Antibody Fv variants against RecX

The target was the bacterial regulatory protein RecX: MTDDQWYEEAREICLKRLDRRANTRGELADILDSKGVPEPVREAVLDRLTEVGLIDDADFANRWTASRHGMRGLSRRAVAAELSRKGVDSHVIEDATSQITDADELDAATELAITKLRAGRGIEEARLTRRVLGTLARKGYGPHIAWAAICAARDELGEEPPEAPTTGLFD

The starting Fv, with its heavy (H:) and light (L:) chains each numbered sequentially, was: VH: EVQLVQSGAEVKKPGASVKVSCKASGYTFDDYLIYWVRQAPGQGLEWIGEIAPEYGIANFNEKFKSRATLTVDTSTSTAYLELSSLRSEDTAVYYCARWDDDDYWGQGTLVTVSS VL: DIQMTQSPSSLSASVGDRVTITCKASQNFDNDLAWFQQKPGKAPKGLIYSATYLESGVPSRFSGSGSGTDFTLTISSLQPEDFATYYCQQYFVFLYTFGQGTKVEIK

The two are predicted to dock like this:
């Protein structure tokens, strides 16, 4: 195929995808690469679609962040990892995910901890605590937020906080 | 049955890097943390770090944080430990493990660092 | 960091003996403590979690006790397969440290 024929095919592939839902530049690049579109043609098409506003990674990242953190309770790090796999530039990711504050993370992690503590009633307390911490780790929460969330969750449930060194170790 | 199969022994010079693989089978890879532990000859166990496979997010022992990298390839259910700027005291058997309700350990990978 | 110190570092015992191994933490933590058994050339095997609970398939002659800073592993009647090195491990909030090990040898 000529470069002009490749360009029109790549453009049609991208427009068909974008008609169904928003895509990142990186997602479309991967699709075009899988179809054998030459790199110079891929970049030319993607540059043009970005110029006309059909690709907007910043808008995508902001909406993705709001949805994944707000609806799925993912940590800032987990949302950033998802956006990175979608090929979003690190600067754009930082801008989008910086709107998740430590207080927002604590709130989200606390709600998840409450749910898991309630679901695990009947399990020995230290084992349940470890399971909940593991769940928070898998959602990308670091140890300080995870521990604070467990403590806040137990307080909300009217339970005694876990015995542990809480000052100096985590400060 | 759950299995963790590690790459073979490595011999490295000081200052080099090593990458140890850990291929998991018999379970849903993304659902469990992978732990990395090492043991120097005649010594005790030392935790290096852990990784959450779904997001590739790692937590580290501070001793290793500047030199260790943990990654995963979810398409092959394989975890990797890379340790850079190797020194003779990094000579050890390196283990991957999955530890939650039950313990599963890899067979260990001997890394020897000698000039 | 939480430092874990085991005692003794080694002991000699006969089949049928009661064996007690202690693990002392430098700071109080809950009961997020595990005990592991390791035989030469093998990966470690978990015995006890949460200080007192046996892992699946572990014989009842193994027991754990303690909380806070002082923990104990007891083997009530030592068997030939129990000659190994034993480690305690704290796993409080992603901070994993091991004791230096206790070698149990045949007398």
């Amino acid at each position: 195929m000529t470069d002009d024929q490749w360009y029109e095919e790549a453009r049609e592939i991208c427009l068909k995808r974008l008609d169904r839902r928003a895509n990142t530049r990186g997602e479309l690049a991967d699709i075009l690469d899988s179809k054998g579109v030459p790199e110079p043609v891929r970049e030319a098409v993607l540059d043009r679609l970005t110029e006309v506003g059909l690709i907007d990674d910043a808008d995508f990242a902001n909406r993705w962040t709001a949805s994944r953190h707000g609806m799925r309770g993912l940590s800032r790090r987990a949302v950033a990892a998802e956006l990175s796999r979608k090929g979003v530039d690190s600067h754009v990711i930082e801008d989008a995910t910086s709107q998740i504050t430590d207080a927002d993370e604590l709130d989200a992690a606390t709600e998840l901890a409450i749910t898991k503590l309630r679901a695990g009633r009947g399990i020995e307390e230290a084992r349940l605590t470890r399971r909940v911490l593991g769940t928070l780790a898998r959602k990308g929460y670091g140890p300080h937020i995870a521990w604070a969330a467990i403590c806040a969750a137990r307080d909300e449930l009217g339970e005694e906080p876990p015995e542990a060194p809480t000052t100096g170790l985590f400060d | 049955e759950v299995q963790l199969v590690q790459s073979g022994a490595e011999v490295k010079k000081p200052g080099a890097s090593v990458k140890v693989s850990c291929k998991a089978s018999g379970y849903t890879f993304d659902d469990y943390l992978i732990y990395w532990v090492r043991q120097a000859p005649g010594q005790g166990l030392e935790w290096i770090g852990e990784i959450a496979p779904e997001y590739g997010i790692a937590n580290f022992n501070e001793k290793f944080k500047s030199r260790a990298t943990l990654t995963v390839d979810t398409s092959t259910s394989t975890a990797y430990l890379e340790l850079s700027s190797l020194r003779s005291e990094d000579t050890a058997v390196y283990y991957c493990a999955r530890w939650d309700d039950d313990d599963y350990w890899g067979q260990g990978t001997l890394v020897t660092v000698s000039s | 960091d939480i430092q874990m110190t085991q005692s003794p570092s080694s002991l000699s015992a006969s089949v049928g003996d009661r064996v007690t191994i202690t693990c002392k933490a430098s700071q109080n933590f809950d009961n997020d403590l595990a005990w592991f058994q390791q035989k030469p050339g093998k990966a470690p095997k978990g015995l006890i979690y949460s200080a007192t609970y046996l892992e699946s398939g572990v014989p009842s002659r193994f027991s754990g006790s303690g909380s806070g800073t002082d923990f104990t592993l007891t083997i009530s009647s030592l068997q030939p397969e129990d000659f190994a090195t034993y480690y305690c491990q704290q796993y409080f909030v992603f901070l994993y440290t091991f004791g230096q090990g206790t070698k149990v040898e045949i007398k």

All structures and binding outcomes here were predicted by computation, and none came from an experiment.

The first variant, H:L33D + H:I57R + L:Y49D, greatly underperformed the starting design in silico. Originally, H:Leu33 lay against RecX Ala137 and Arg138, H:Ile57 against Arg77 and Ala78, and L:Tyr49 hydrogen-bonded to Arg127 (unprefixed residues are the target's). The variant could not be placed reliably, so its contacts were unknown. Charging three contact side chains, one of them positively beside Arg77, plausibly disrupted the fit.

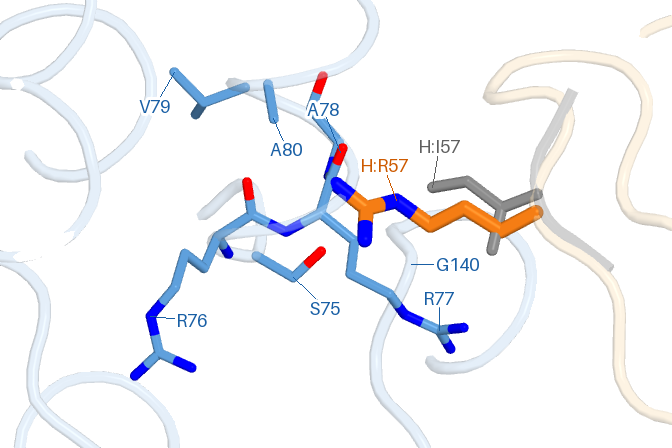
H:I57R, overlaid on the earlier pose near Arg77 and Ala78, with the old side chain gray, the new one orange and target residues blue. In every panel, a dashed line is a polar contact in that particular model; the description keeps to bonds found in a majority of the models.

H:D100G + L:D30I + L:D32A was predicted to stabilize the complex greatly and became the incumbent. L:Asp30 had sat near the like-charged Glu163, whereas isoleucine rested against Pro162. H:Gly100 kept the backbone hydrogen bond to Arg130, and L:Ala32 gave up only a glancing contact with Ala126. Trading repulsion for nonpolar contact was a likely benefit, although no swap was tested alone.

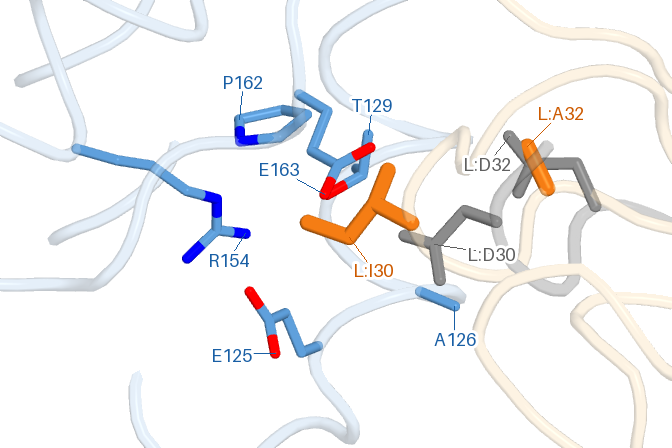
L:D30I + L:D32A with Glu125, Ala126, Pro162 and Glu163.

With H:A52E + L:Q27F, the design underperformed the incumbent in silico by a wide margin. H:Ala52 had only grazed Ala137 and Arg138, as L:Gln27 had Pro165, Thr166 and Leu169. The larger replacements may not have fitted, but no dependable model of the complex emerged to show this.

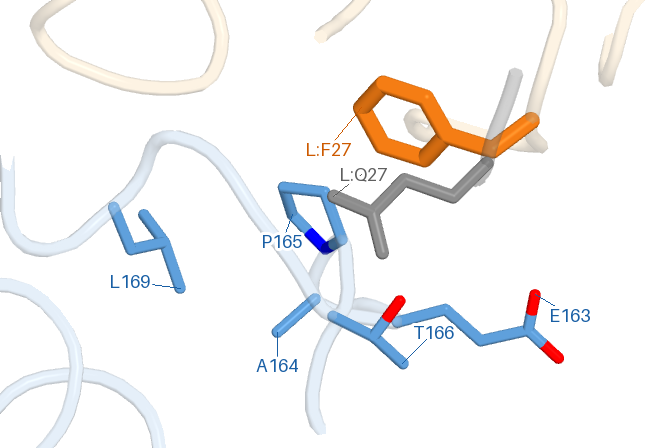
L:Q27F beside Pro165, Thr166 and Leu169.

H:D31W + H:Y55F + L:N28K was predicted to destabilize the complex. H:Trp31 preserved a backbone hydrogen bond to Arg138, and H:Phe55 still covered Leu74, Ala78 and Glu82. L:Lys28 lost the asparagine's contact with Glu163 and formed no salt bridge, a reminder that nearby opposite charges need not pair. Which swap mattered was unclear.

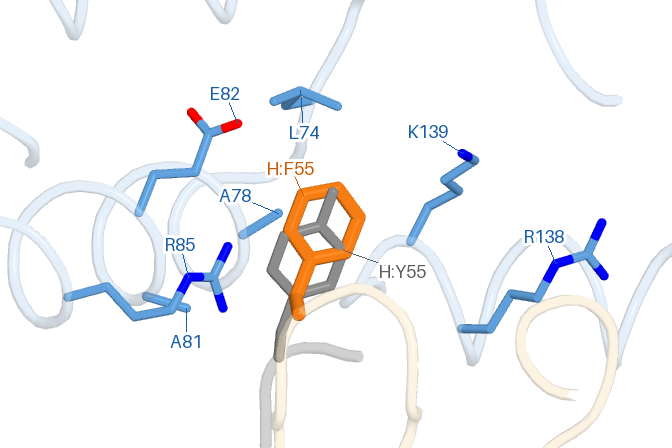
H:Y55F among Leu74, Ala78, Glu82, Arg85 and Lys139.

H:W99Q + L:Y91M outperformed the incumbent in silico, and both swaps were carried forward. H:Gln99 stayed against Arg130 while giving up the tryptophan's contacts with Leu133 and Gly134. L:Met91 also kept its contact with Arg130 and added a backbone hydrogen bond to it. Elsewhere, L:Phe92 reached Ala126 and L:Phe29 reached Pro165. Two flexible side chains may have accommodated the arginine better than two bulky aromatics.

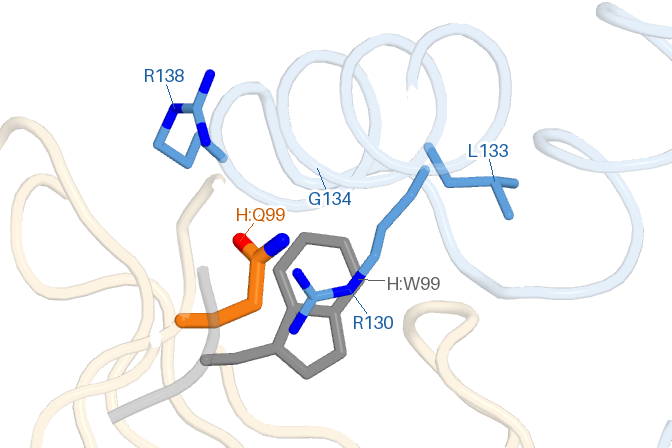
H:W99Q next to Arg130, Leu133 and Gly134.

Next, H:P53W + H:D101Q + L:L95V underperformed in silico. H:Asp101 had lain against Arg127 and formed a salt bridge with Arg131, but neutral glutamine merely brushed Arg127. H:Trp53 remained peripheral, and L:Val95 met Thr167 where leucine had met Leu169. Losing an acid on this basic patch was the most evident candidate for the decline.

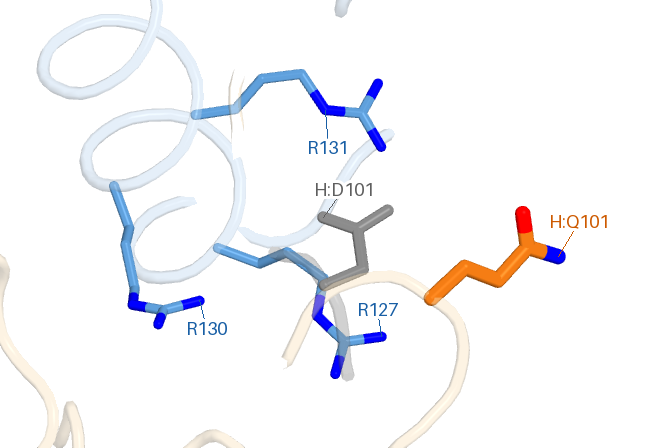
H:D101Q facing Arg127, Arg130 and Arg131.

L:M91Y + L:L95P left predicted binding about unchanged, so the incumbent stayed. The binder shifted, with L:Tyr91 meeting Leu133 and Trp147 instead of Arg130, and L:Pro95 losing Leu169. The salt bridge from H:Asp103 to Arg130 disappeared, but new contacts, including L:Ile30 with Trp147, may have compensated.

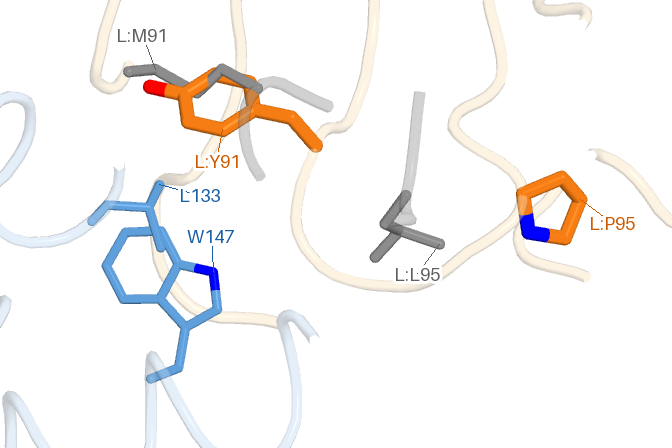
L:M91Y + L:L95P near Leu133 and Trp147, with the old binder overlaid on the new pose.

L:Q27N + L:V93T roughly matched the incumbent in silico and was not kept. The shorter L:Asn27 lost the glutamine's hydrogen bonds to Thr166, while L:Thr93, similar in shape to valine, still touched Leu133. Gains elsewhere, such as a salt bridge from L:Glu55 to Arg127, possibly offset the loss.

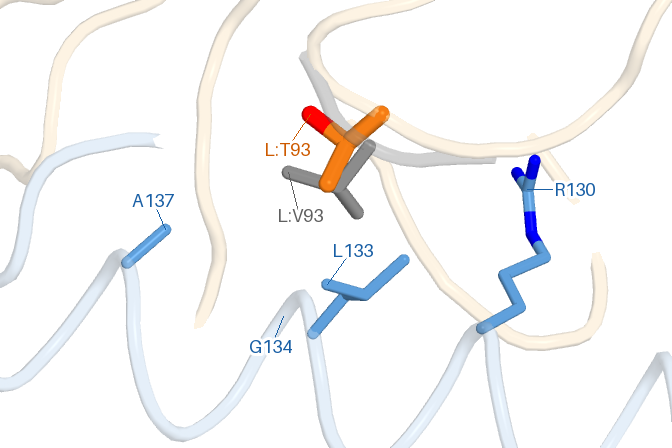
L:V93T alongside Arg130, Leu133 and Ala137.

The combination H:A52M + H:G100S + L:Y53F was predicted to destabilize the complex. H:Met52 added Ala137 to the alanine's contact with Arg138, H:Ser100 retained the backbone bond to Arg130, and L:Phe53 stayed against Glu124. L:Phe92 lost Ala126, but such small changes did not clearly explain the result.

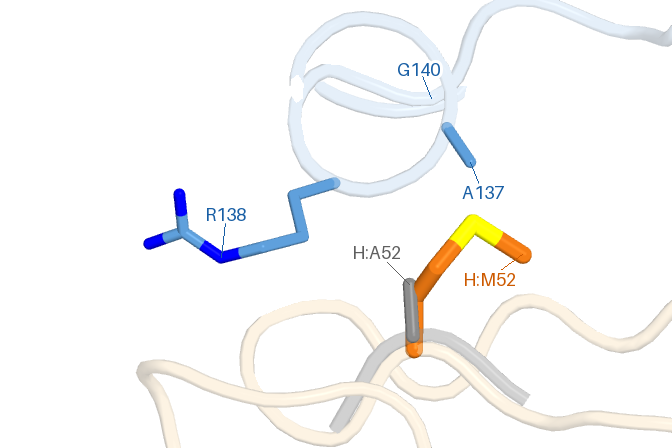
H:A52M by Ala137, Arg138 and Gly140.

H:Q99W + L:Y53T + L:F92Y underperformed the incumbent in silico. L:Phe92 had nestled among Ala126, Thr129, Arg130, Leu133 and Trp147, and tyrosine kept only the last two, perhaps because its hydroxyl suited this largely nonpolar site poorly. However, L:Thr53 also lost Glu124, and H:Trp99 restored bulk beside Arg130 and Gly134, so the cause could have been shared.

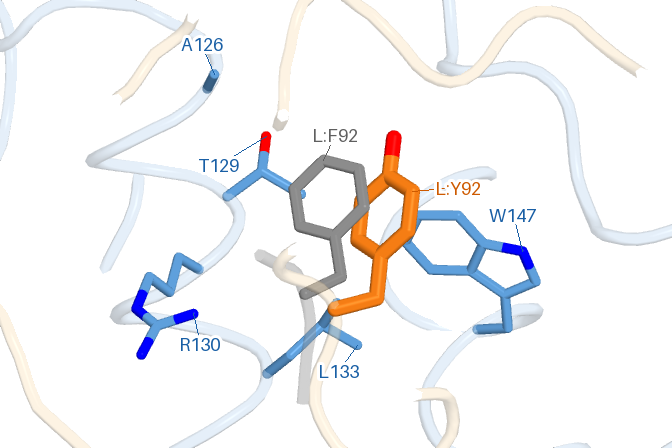
L:F92Y among Ala126, Thr129, Arg130, Leu133 and Trp147.

For H:Y55F + L:Y53T, predicted stability was about level with the incumbent, which was retained. H:Phe55 kept the tyrosine's contacts except Ala81, and L:Thr53 again failed to reach Glu124. Neither the H:Tyr55 hydroxyl nor the L:Tyr53 ring appeared essential, which pointed to the accompanying swaps in the earlier variants containing them.

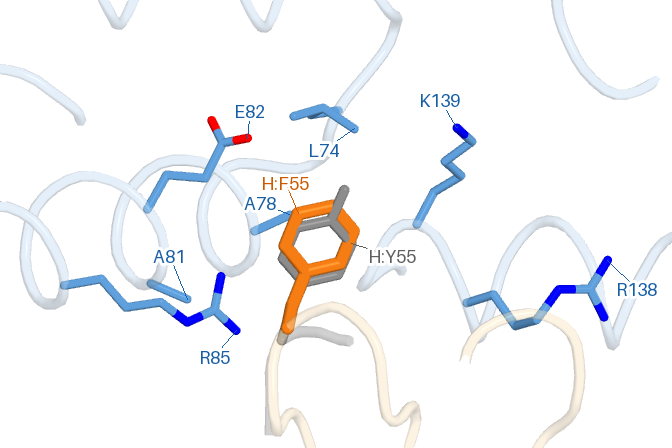
H:Y55F with Leu74, Ala78, Ala81, Glu82 and Arg138.

H:A52Q + L:M91K was predicted to destabilize the complex severely. L:Lys91 preserved the methionine's backbone bond to Arg130 but brought a positive charge close to it, making repulsion a likely cost. H:Gln52 gained a hydrogen bond to the Arg138 backbone, yet H:Leu33 and H:Tyr55 both lost contact with that residue, suggesting crowding.

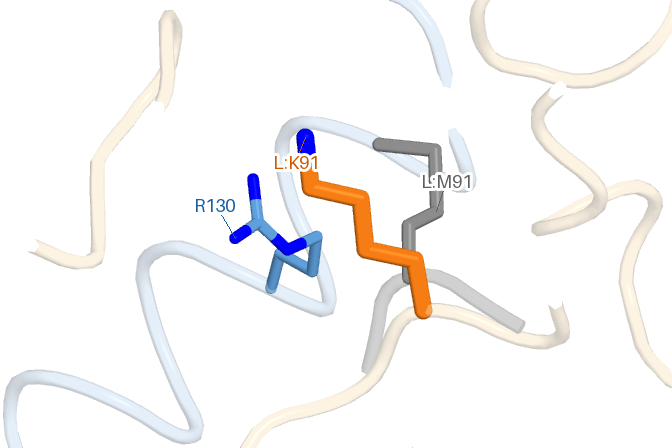
L:M91K beside Arg130.

In silico, H:I57W + L:F92W + L:F94W underperformed. H:Trp57 exchanged Ala78 for Ala137, L:Trp92 lost Ala126, and L:Trp94 lost Phe170. The bigger rings kept most of the old contacts but gained little, so these sites may already have been adequately filled.

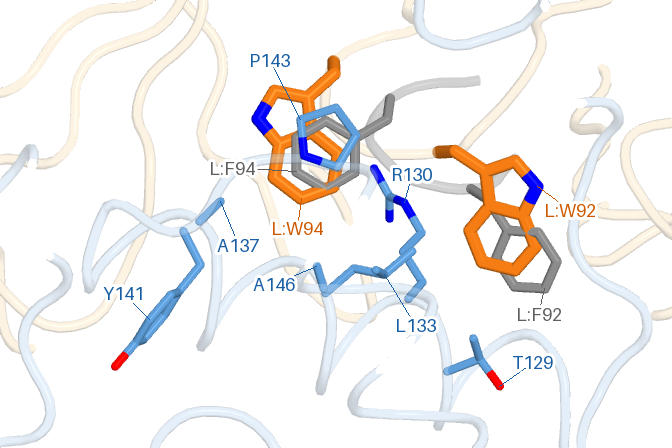
L:F92W + L:F94W near Thr129, Leu133, Ala137 and Pro143.

L:I30D + L:M91Y heavily underperformed the incumbent in silico. L:Ile30 had rested against Glu125 and Pro162, whereas aspartate placed a like charge near Glu125. L:Tyr91 still touched Arg130 but lacked the backbone bond. Because L:M91Y had been tolerated alongside L:L95P, albeit in a shifted pose, the aspartate was the likelier cause.

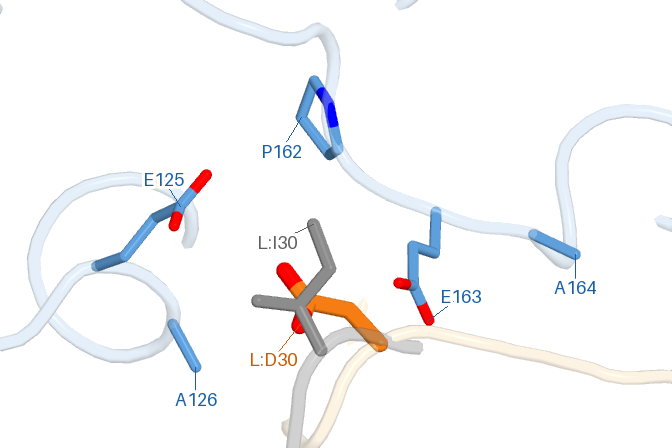
L:I30D with Glu125, Pro162 and Glu163.

The best design carried H:W99Q + H:D100G + L:D30I + L:D32A + L:Y91M. It far outperformed the start in silico, and its interface was predicted with moderate confidence. Its sequence was: VH: EVQLVQSGAEVKKPGASVKVSCKASGYTFDDYLIYWVRQAPGQGLEWIGEIAPEYGIANFNEKFKSRATLTVDTSTSTAYLELSSLRSEDTAVYYCARQGDDDYWGQGTLVTVSS VL: DIQMTQSPSSLSASVGDRVTITCKASQNFINALAWFQQKPGKAPKGLIYSATYLESGVPSRFSGSGSGTDFTLTISSLQPEDFATYYCQQMFVFLYTFGQGTKVEIK

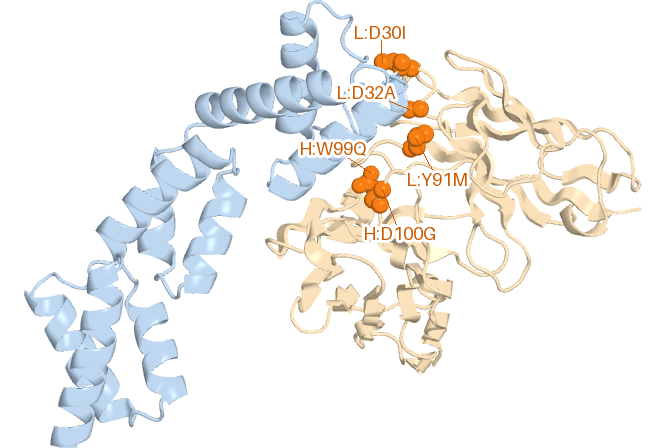
The whole final complex, with RecX pale blue, the binder pale orange and side chains that differ from the start as orange spheres.

Overall, the predictions favored meeting the basic patch of Arg127, Arg130 and Arg131 with acids at H:Asp101 and H:Asp103, flexible neutral side chains at H:Gln99 and L:Met91, and a backbone bond from H:Gly100. Near the acidic Glu125 and Glu163, they favored nonpolar L:Ile30. Much of the modelled packing came from L:Phe92 and L:Phe94 around Leu133, aliphatic H:Leu33 and H:Ile57, and an aromatic ring at H:Tyr55. They disfavored variants with an acid replacing L:Ile30, a positive charge replacing L:Met91, a neutral replacement for H:Asp101, or charges at the aliphatic heavy-chain contacts. The same held for enlarging H:Ala52, H:Ile57, L:Phe92 or L:Phe94. Since every variant combined swaps, each of these preferences remained an inference.